# Side-chain substitutions in a minibinder against a bacterial DUF4265 protein

The target was a bacterial DUF4265 domain-containing protein, or possibly one domain of it: MKMKKLFLNLEVIDGYPPVSMESIWAEVTEEGYLKINNIPFYSKEISLGDIVSGIQTEENYLFYDKTIIHSQNSTLRIIFFNENQKFKDKILTKLIDLGCEYEAFNVNFYAINIPIQVDIEDIYLFLDEFVETDDLDYDTGYLAQ

The starting design was a 75-residue minibinder: MNYAAIRIYNEKGPSFTMQINPNRSEEEIKERLKEIIEELNKEDLEYEVEVDTEDEELLELAEDIAEFAKDLLNS

The predicted pose of the binder on its target:
């Protein structure tokens, strides 16, 4: 299994995202493409498991070019305003129970992968209660549904 | 479904939970942990590290990652 760090340029509008570039790990496929191996935190174009092409611009730097095959995974991002550990654990554990997986960017910012067999509307329904109480907010990345 | 996580917490400070996914390399996991622990270490607190899994196949990996986190938190 050969892993490479893939860099993605991000469009920054009104100061968001707070970075112009994000990096993720990708597995080199037998055909020489790249399979996304992390849940992206900022990109709106790709999700975990997508097969993409890259452009080598300098030794050891590989940039996202285009998506070849979408994995059918969707991506959400959650920012927690309620920093209580038991609250955050409750949310993340429920997402696991619903069939998602997650990766943490920092203590309060999480990326969520939603496989195609998980109805994304069930995820919205679950999270919206806590958006209304100002305990968290969420935003979408690439949506396959 | 196989699930494993590590938790880093203190009652008076921020907490953090990371799902341990066996399809990720240890390099990826440790890179993320270094960044998060740098933020936690700005707080003058003693954090606890806990492994949460019922999956025996993931337990060894989760414990290895937890020990790495403990070393960083106390360094």
């Amino acid at each position: 299994m050969k892993m490479k760090k893939l860099f993605l340029n991000l469009e920054v509008i009104d100061g968001y995202p707070p970075v112009s570039m994000e990096s993720i790990w990708a597995e080199v496929t037998e055909e020489g493409y790249l399979k996304i191996n992390n849940i992206p935190f900022y990109s709106k174009e790709i999700s975990l498991g997508d097969i993409v092409s890259g452009i080598q611009t300098e030794e050891n730097y590989l940039f996202y070019d285009k998506t070849i095959i979408h994995s059918q995974n969707s991506t959400l991002r959650i920012i927690f305003f309620n920093e209580n550990q038991k609250f955050k654990d409750k949310i993340l554990t429920k997402l696991i129970d619903l069939g998602c997986e997650y990766e943490a960017f920092n203590v309060n910012f999480y990326a969520i992968n939603i496989p195609i067999q998980v109805d994304i509307e069930d995820i919205y329904l679950f999270l919206d209660e806590f958006v209304e109480t100002d305990d968290l907010d969420y935003d979408t990345g690439y949506l396959a549904q | 479904m196989n699930y494993a996580a590590i938790r880093i917490y203190n009652e008076k400070g921020p907490s953090f939970t990371m799902q341990i996914n066996p399809n990720r390399s240890e390099e990826e996991i440790k890179e993320r942990l270094k960044e998060i622990i740098e933020e936690l270490n700005k707080e003058d607190l003693e954090y606890e590290v806990e492994v949460d899994t019922e999956d025996e196949e993931l337990l060894e990996l989760a414990e290895d990652i937890a020990e790495f986190a403990k070393d960083l938190l106390n360094s």

The site on the target combined a helical face, including Q85, K88, D89 and I96, with strand residues K5, W25, E101 through N106, and Y110. Loops contributed N37, N38, L48 and V107. The binder met this surface with two strands, its first helix and nearby loops.

All structures and binding effects described here were computed, not measured. Each mutant was built on the running best, initially the starting design, and compared with it.

## S15L

S15L was predicted to impair binding. In the binder's second strand, S15 had rested against target Q85 and made a backbone hydrogen bond with target K88. Leucine keeps those backbone groups, but the mutant had no reliable pose, perhaps because a branched hydrocarbon fitted poorly among polar neighbors.

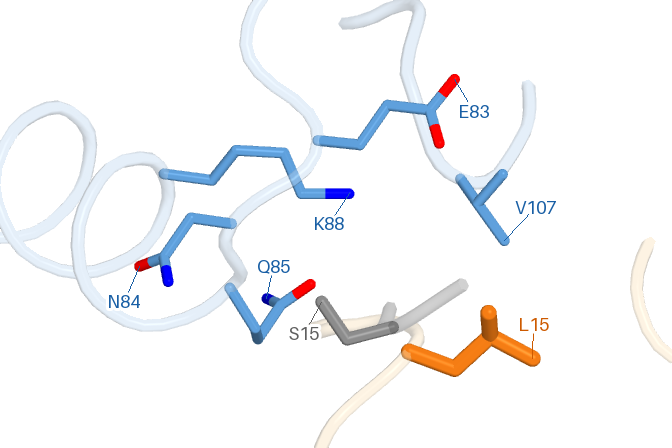
S15L near target Q85 and K88, with the old side chain in gray, the new one in orange and target residues in blue. These views use one predicted model apiece and draw its polar contacts as dashes; the text goes by what most predictions agree on, which may be fewer bonds.

## Y3K

The calculation strongly disfavored Y3K. From a loop near the binder's amino terminus, Y3 had packed against target I96 and hydrogen-bonded to target Y102. Flexible, charged lysine was probably a poor replacement for a ring that held a polar group in place, and the complex could not be modelled with confidence.

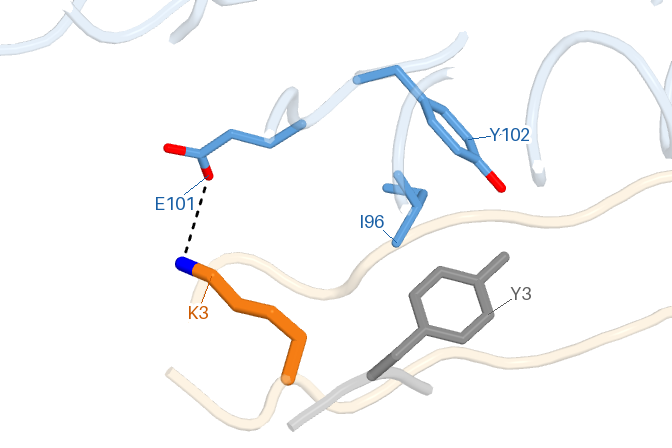
Y3K beside target I96, E101 and Y102.

## E27L

E27L was predicted to improve binding and became the running best. E27, in the binder's first helix, had lain against target W25. Leucine made no consistent target contact at this stage, although binder R32 gained packing against target A104. The contacts did not clearly explain the benefit; leucine's greater preference for helices may have contributed.

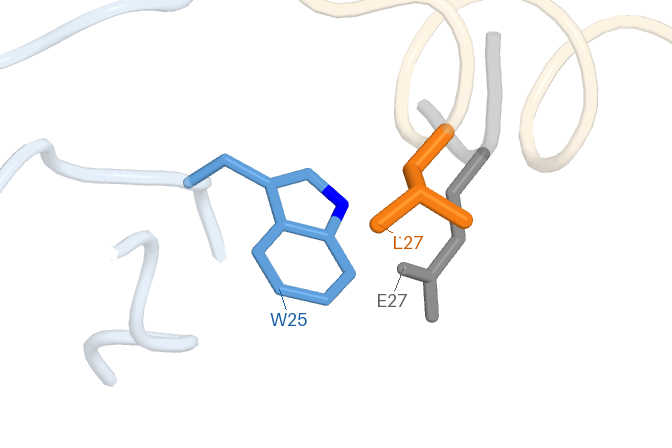
E27L next to target W25.

## I36K

Predicted binding fell sharply with I36K. Farther along the same binder helix, I36 had packed against target A104, F105 and N106. No dependable pose emerged with lysine, plausibly because it brought a charge to a place where hydrocarbon had covered a partly nonpolar surface.

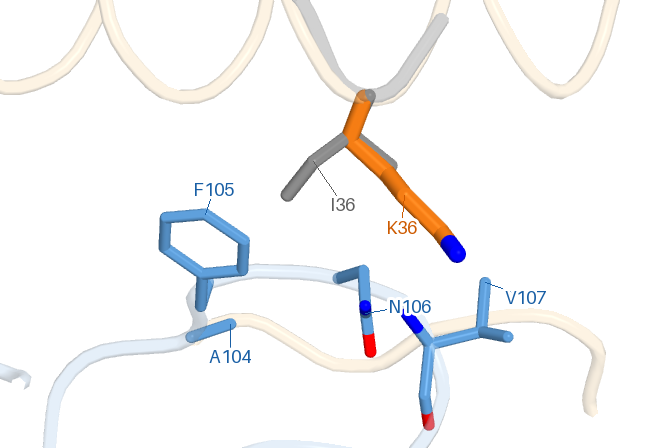
I36K laid onto the earlier design's pose, near target A104, F105 and N106.

## R32E

R32E was heavily disfavored by the calculation. The binder's helical R32 had packed against target A104 and F105 and hydrogen-bonded to the F105 backbone. Glutamate is shorter and cannot donate a side-chain hydrogen bond, which may explain why the mutant's placement became uncertain. Its negative charge may also have been unwelcome near target E103.

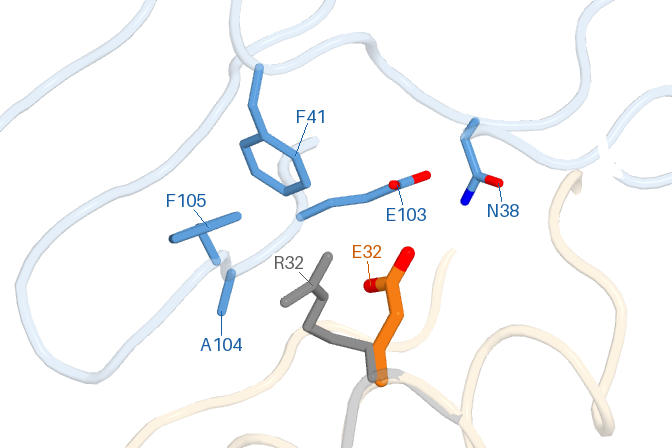
R32E laid onto the earlier design's pose, near target E103, A104 and F105.

## E28Q

The calculation favored E28Q, which joined E27L in the running best. In the binder's first helix, E28 had packed against target W25 and hydrogen-bonded to target N37 and N38. Glutamine retained the W25 contact and bonded to N37, including its backbone, though no longer to N38. A neutral amide can both donate and accept hydrogen bonds, a versatility that probably suited this polar loop.

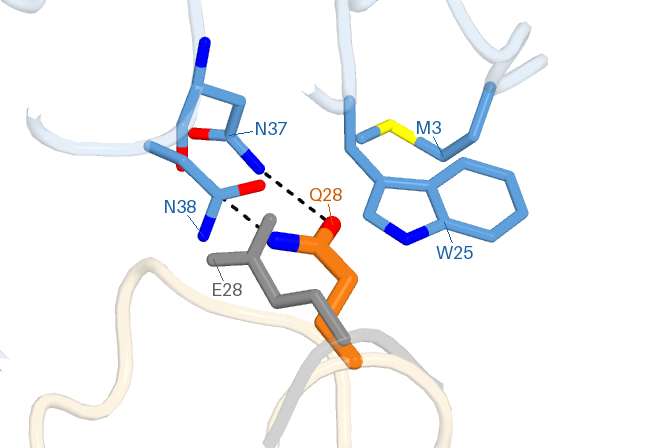
E28Q among target W25, N37 and N38.

## Y3F

Y3F was predicted to impair binding severely. Phenylalanine in the binder loop still packed against target I96, but lost both the hydrogen bond and the packing that tyrosine had made with target Y102. Since the substitution removed only a hydroxyl, the result suggested that this polar link mattered and that a ring alone was insufficient.

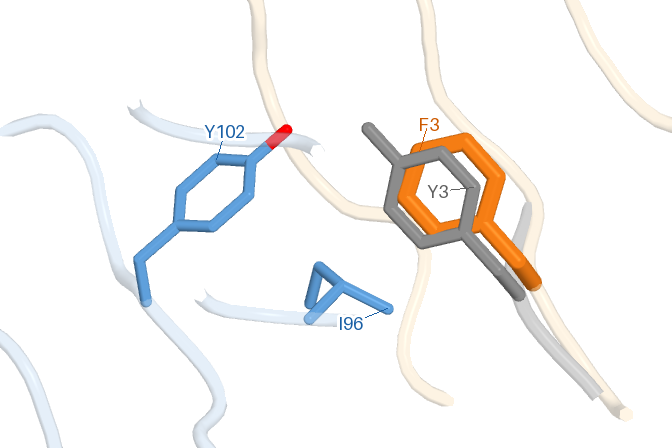
Y3F beside target I96 and Y102.

## E31R

A large loss of predicted binding followed E31R. On the binder helix, E31 had formed a salt bridge with target K5 while packing against and hydrogen-bonding to target W25. Arginine lost these interactions and put a positive charge near K5, probably replacing attraction with repulsion. Binder Q28 also lost its bonds to target N37, and new packing between binder F16 and target A104 did not compensate.

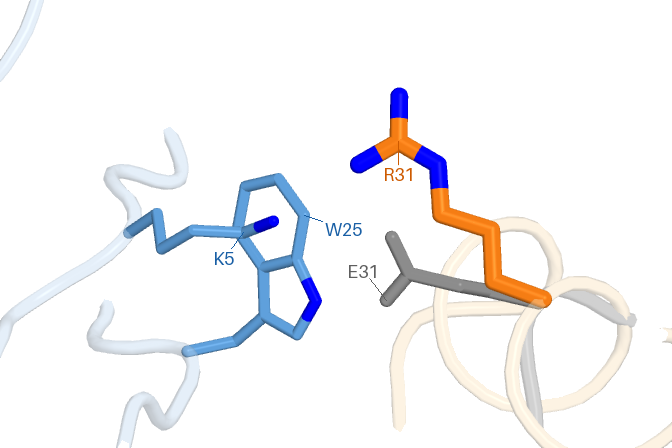
E31R with target K5 and W25.

## R24Q

R24Q was strongly disfavored in the calculation. From a binder loop, R24 had formed salt bridges with target E101 and E103, packed against target N37 and L48, and hydrogen-bonded to the N37 backbone. The mutant lacked a convincing pose. Glutamine remained polar, but apparently could not replace arginine's reach and positive charge at this acidic patch.

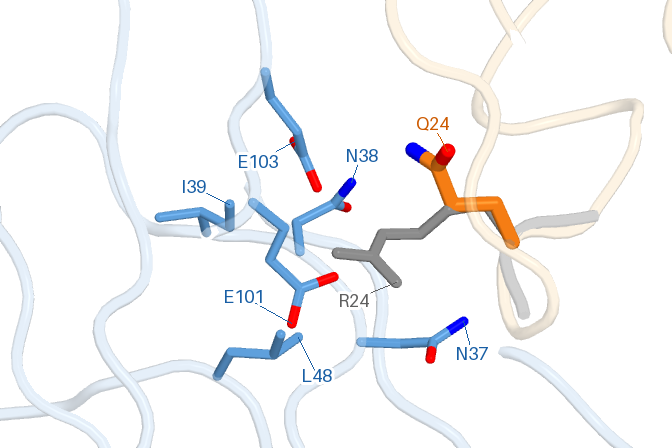
R24Q near target N37, L48, E101 and E103.

## F16A

F16A was predicted to improve binding and was carried forward with E27L/E28Q. Alanine, in the binder's second strand, preserved phenylalanine's contact with target V107. Its neighbors gained interactions: binder S15 made a further hydrogen bond to target K88, while binder T17 and M18 packed against target Y102 and A104, respectively.

Removing the ring may have let the strand settle more snugly. In exchange, binder R24 lost its bond to the target N37 backbone and its salt bridge with target E103, and binder Q28 left target W25.

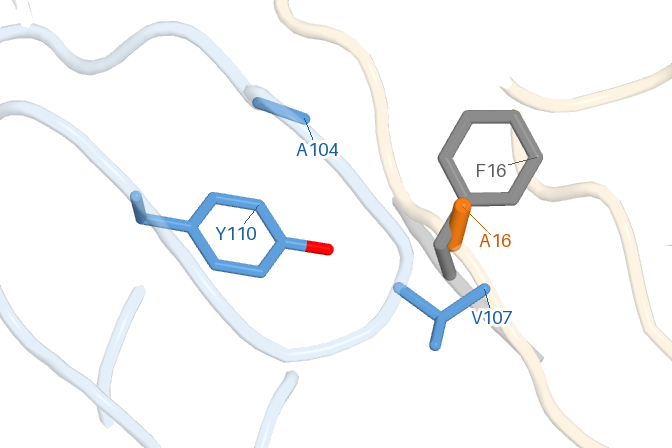
F16A near target A104, V107 and Y110.

## E31Y

With E31Y, predicted binding deteriorated greatly. Tyrosine on the binder helix packed against target M3 and W25, but gave up glutamate's salt bridge to target K5 and hydrogen bond to W25. The binder shifted, gaining contacts with target M1, N37 and I96 while its R7, Y9 and P14 lost packing against target D89, Q85 and V107. Together with E31R, this pointed to a need for the carboxylate, beyond simply avoiding positive charge.

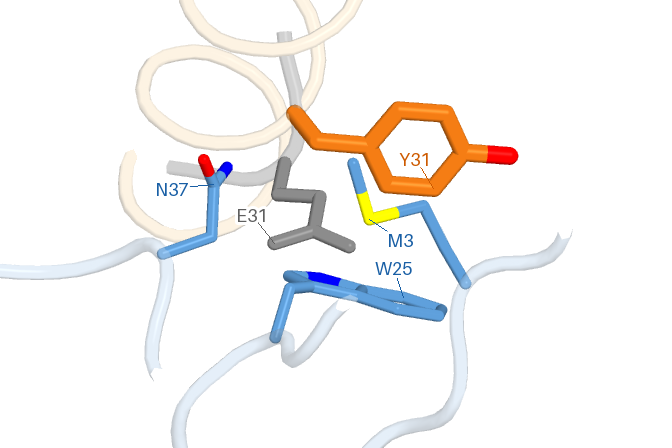
E31Y near target M3, W25 and N37, with the old binder laid onto the new pose.

## A16M

The calculation disfavored A16M. Methionine in the binder strand touched target V107, as alanine had, but binder S15 lost its recently gained hydrogen bond to target K88. That bond had also been absent with phenylalanine, suggesting that bulk at position 16 hindered the neighboring residue's fit.

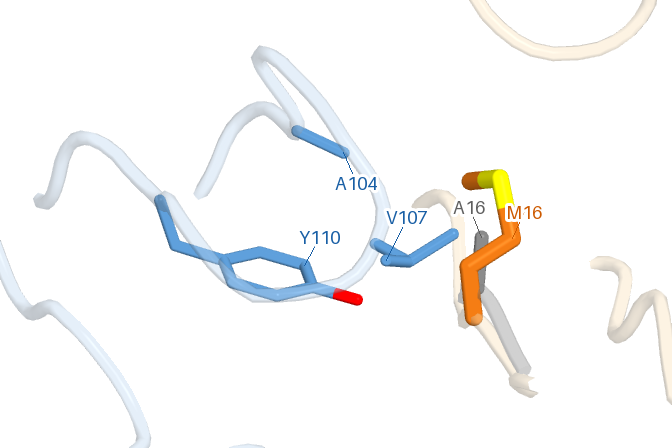
A16M near target A104, V107 and Y110.

## Q28E

Restoring glutamate through Q28E was predicted to weaken binding substantially. By this stage, Q28 on the binder helix packed against target N38 and hydrogen-bonded to target E103. Glutamate would have set one carboxylate against another, a likely reason that no trustworthy pose was found. The amide was thus preferred both before and after F16A.

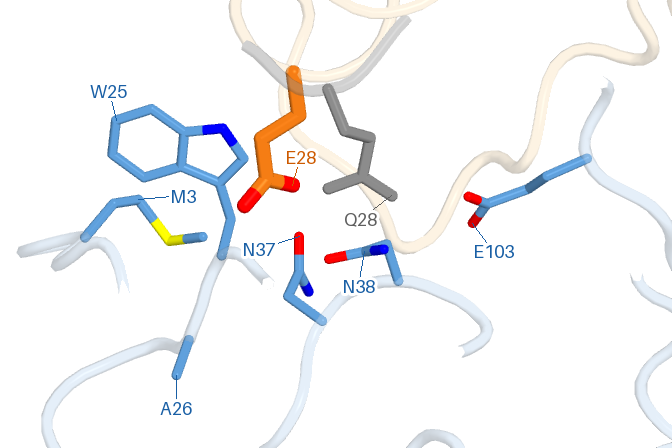
Q28E laid onto the earlier design's pose, near target N37, N38 and E103.

## T17E

T17E greatly impaired predicted binding. In the binder's second strand, T17 had hydrogen-bonded to target D89, packed against target Y102 and made a backbone hydrogen bond with target Y110. Replacing its compact, hydroxyl-bearing side chain with a longer acid probably caused crowding and repulsion from D89. The binder's position was left unresolved.

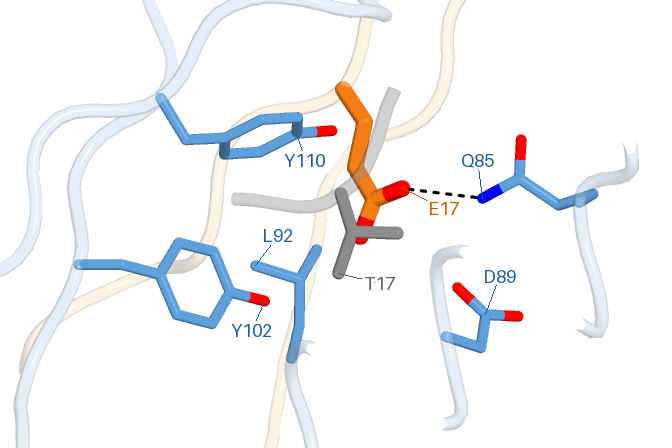
T17E among target D89, Y102 and Y110.

## Q19R

The calculation weighed heavily against Q19R. Binder Q19, on the same strand, had packed against target E101 and Y102 and hydrogen-bonded to the Y102 backbone. Although a positive charge might seem attractive beside E101, the mutant gave no reliable pose. Arginine may have been too long to reproduce the amide's bonding geometry.

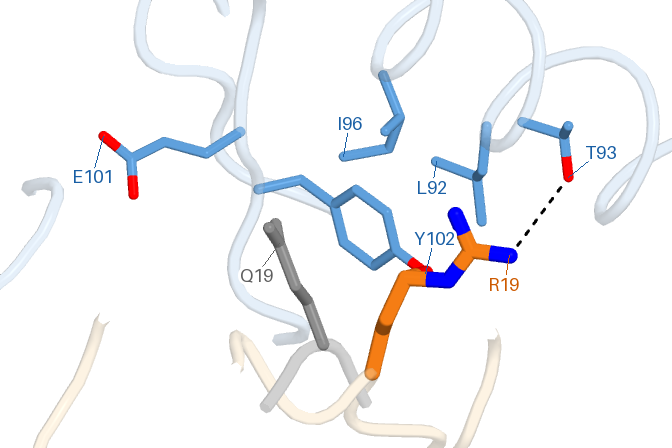
Q19R near target I96, E101 and Y102.

## Y3H

Y3H left predicted binding essentially unchanged, and the running best kept tyrosine. Histidine in the binder loop preserved the packing against target I96 and the hydrogen bond to target Y102, and also touched target T93. Its polar ring apparently supplied the combination that phenylalanine lacked.

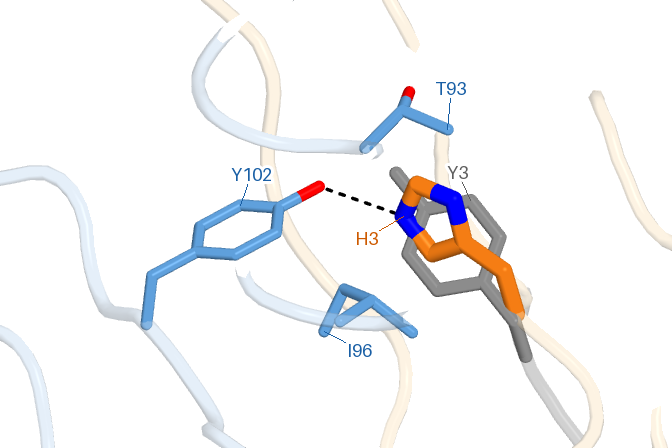
Y3H beside target T93, I96 and Y102.

## S15L with E27L/E28Q/F16A

In this background, S15L was predicted to impair binding severely. The binder's strand serine now had an additional hydrogen bond to target K88, alongside its backbone bond and its contact with target Q85. Leucine again left the pose uncertain. The penalty may have been larger because serine now contributed more.

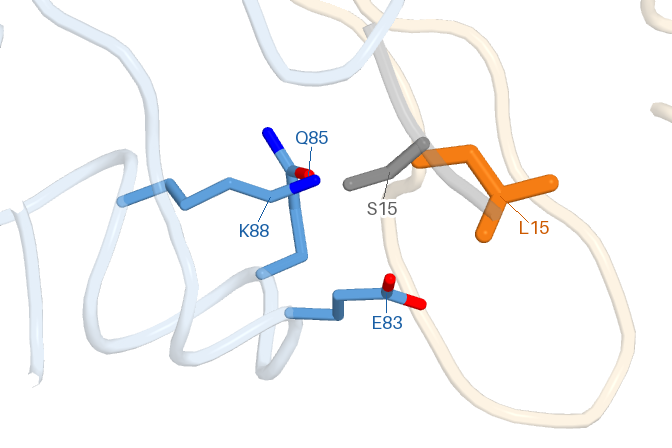
S15L near target E83, Q85 and K88.

## R32P

R32P was strongly disfavored by the calculation. Binder R32 had continued to pack against target F105 and hydrogen-bond to its backbone, whereas the proline mutant could not be placed confidently. Like glutamate, proline offered no side-chain donor, and it may also have distorted the binder helix.

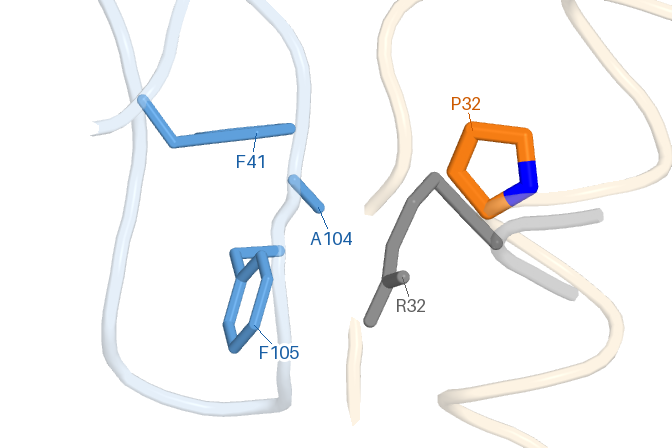
R32P laid onto the earlier design's pose, near target F41, A104 and F105.

## Y3L

Predicted binding dropped steeply with Y3L. Leucine in the binder loop kept the contact with target I96 but could not hydrogen-bond to target Y102. Elsewhere, binder Q28 regained packing against target W25 and binder S25 lost contact with target M3. As with phenylalanine, hydrophobic contact alone appeared inadequate.

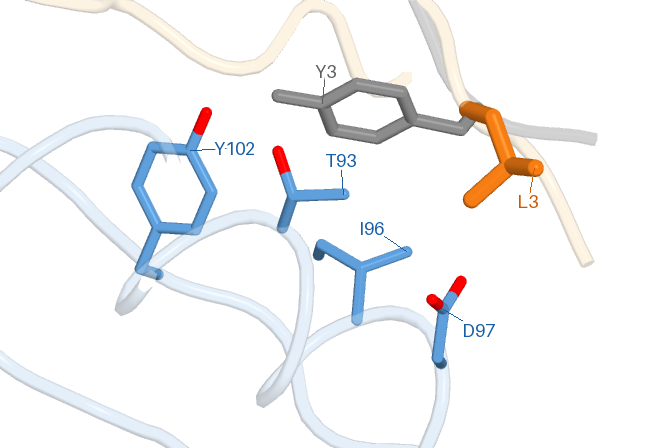
Y3L near target T93, I96 and Y102.

## The final design and the target's preferences

The best design overall carried F16A/E27L/E28Q: MNYAAIRIYNEKGPSATMQINPNRSELQIKERLKEIIEELNKEDLEYEVEVDTEDEELLELAEDIAEFAKDLLNS

The calculation favored it strongly over the starting design and modelled its interface with confidence. In this complex, binder L27 packed against target M3 and W25, contacts it had not held steadily when first introduced.

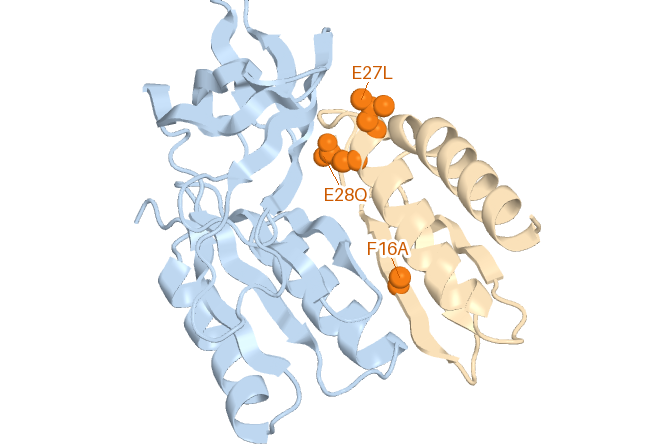
The final complex, with the target in pale blue, the binder in pale orange and side chains that differ from the start as orange spheres.

Along the binder's second strand, the predictions favored closely fitting side chains: serine at 15 for target K88, a small residue at 16 beside target V107, threonine at 17 for target D89 and glutamine at 19 for the target Y102 backbone. Larger alternatives were disfavored at each. Binder position 3 was best served by a ring able to hydrogen-bond, tyrosine or histidine, which engaged both target I96 and Y102.

Across the binder's loop and helix, the predictions favored arginine at 24 opposite target E101, glutamate at 31 opposite target K5 and a neutral amide at 28 beside target E103. They also favored arginine at 32 to reach the target F105 backbone, leucine at 27 and hydrophobic isoleucine at 36 against target F105 and N106. The changes to avoid, by these predictions, were like charges facing each other, lysine on nonpolar contacts, proline at helical position 32 and extra hydrophobic bulk bought at the cost of a hydrogen bond or salt bridge.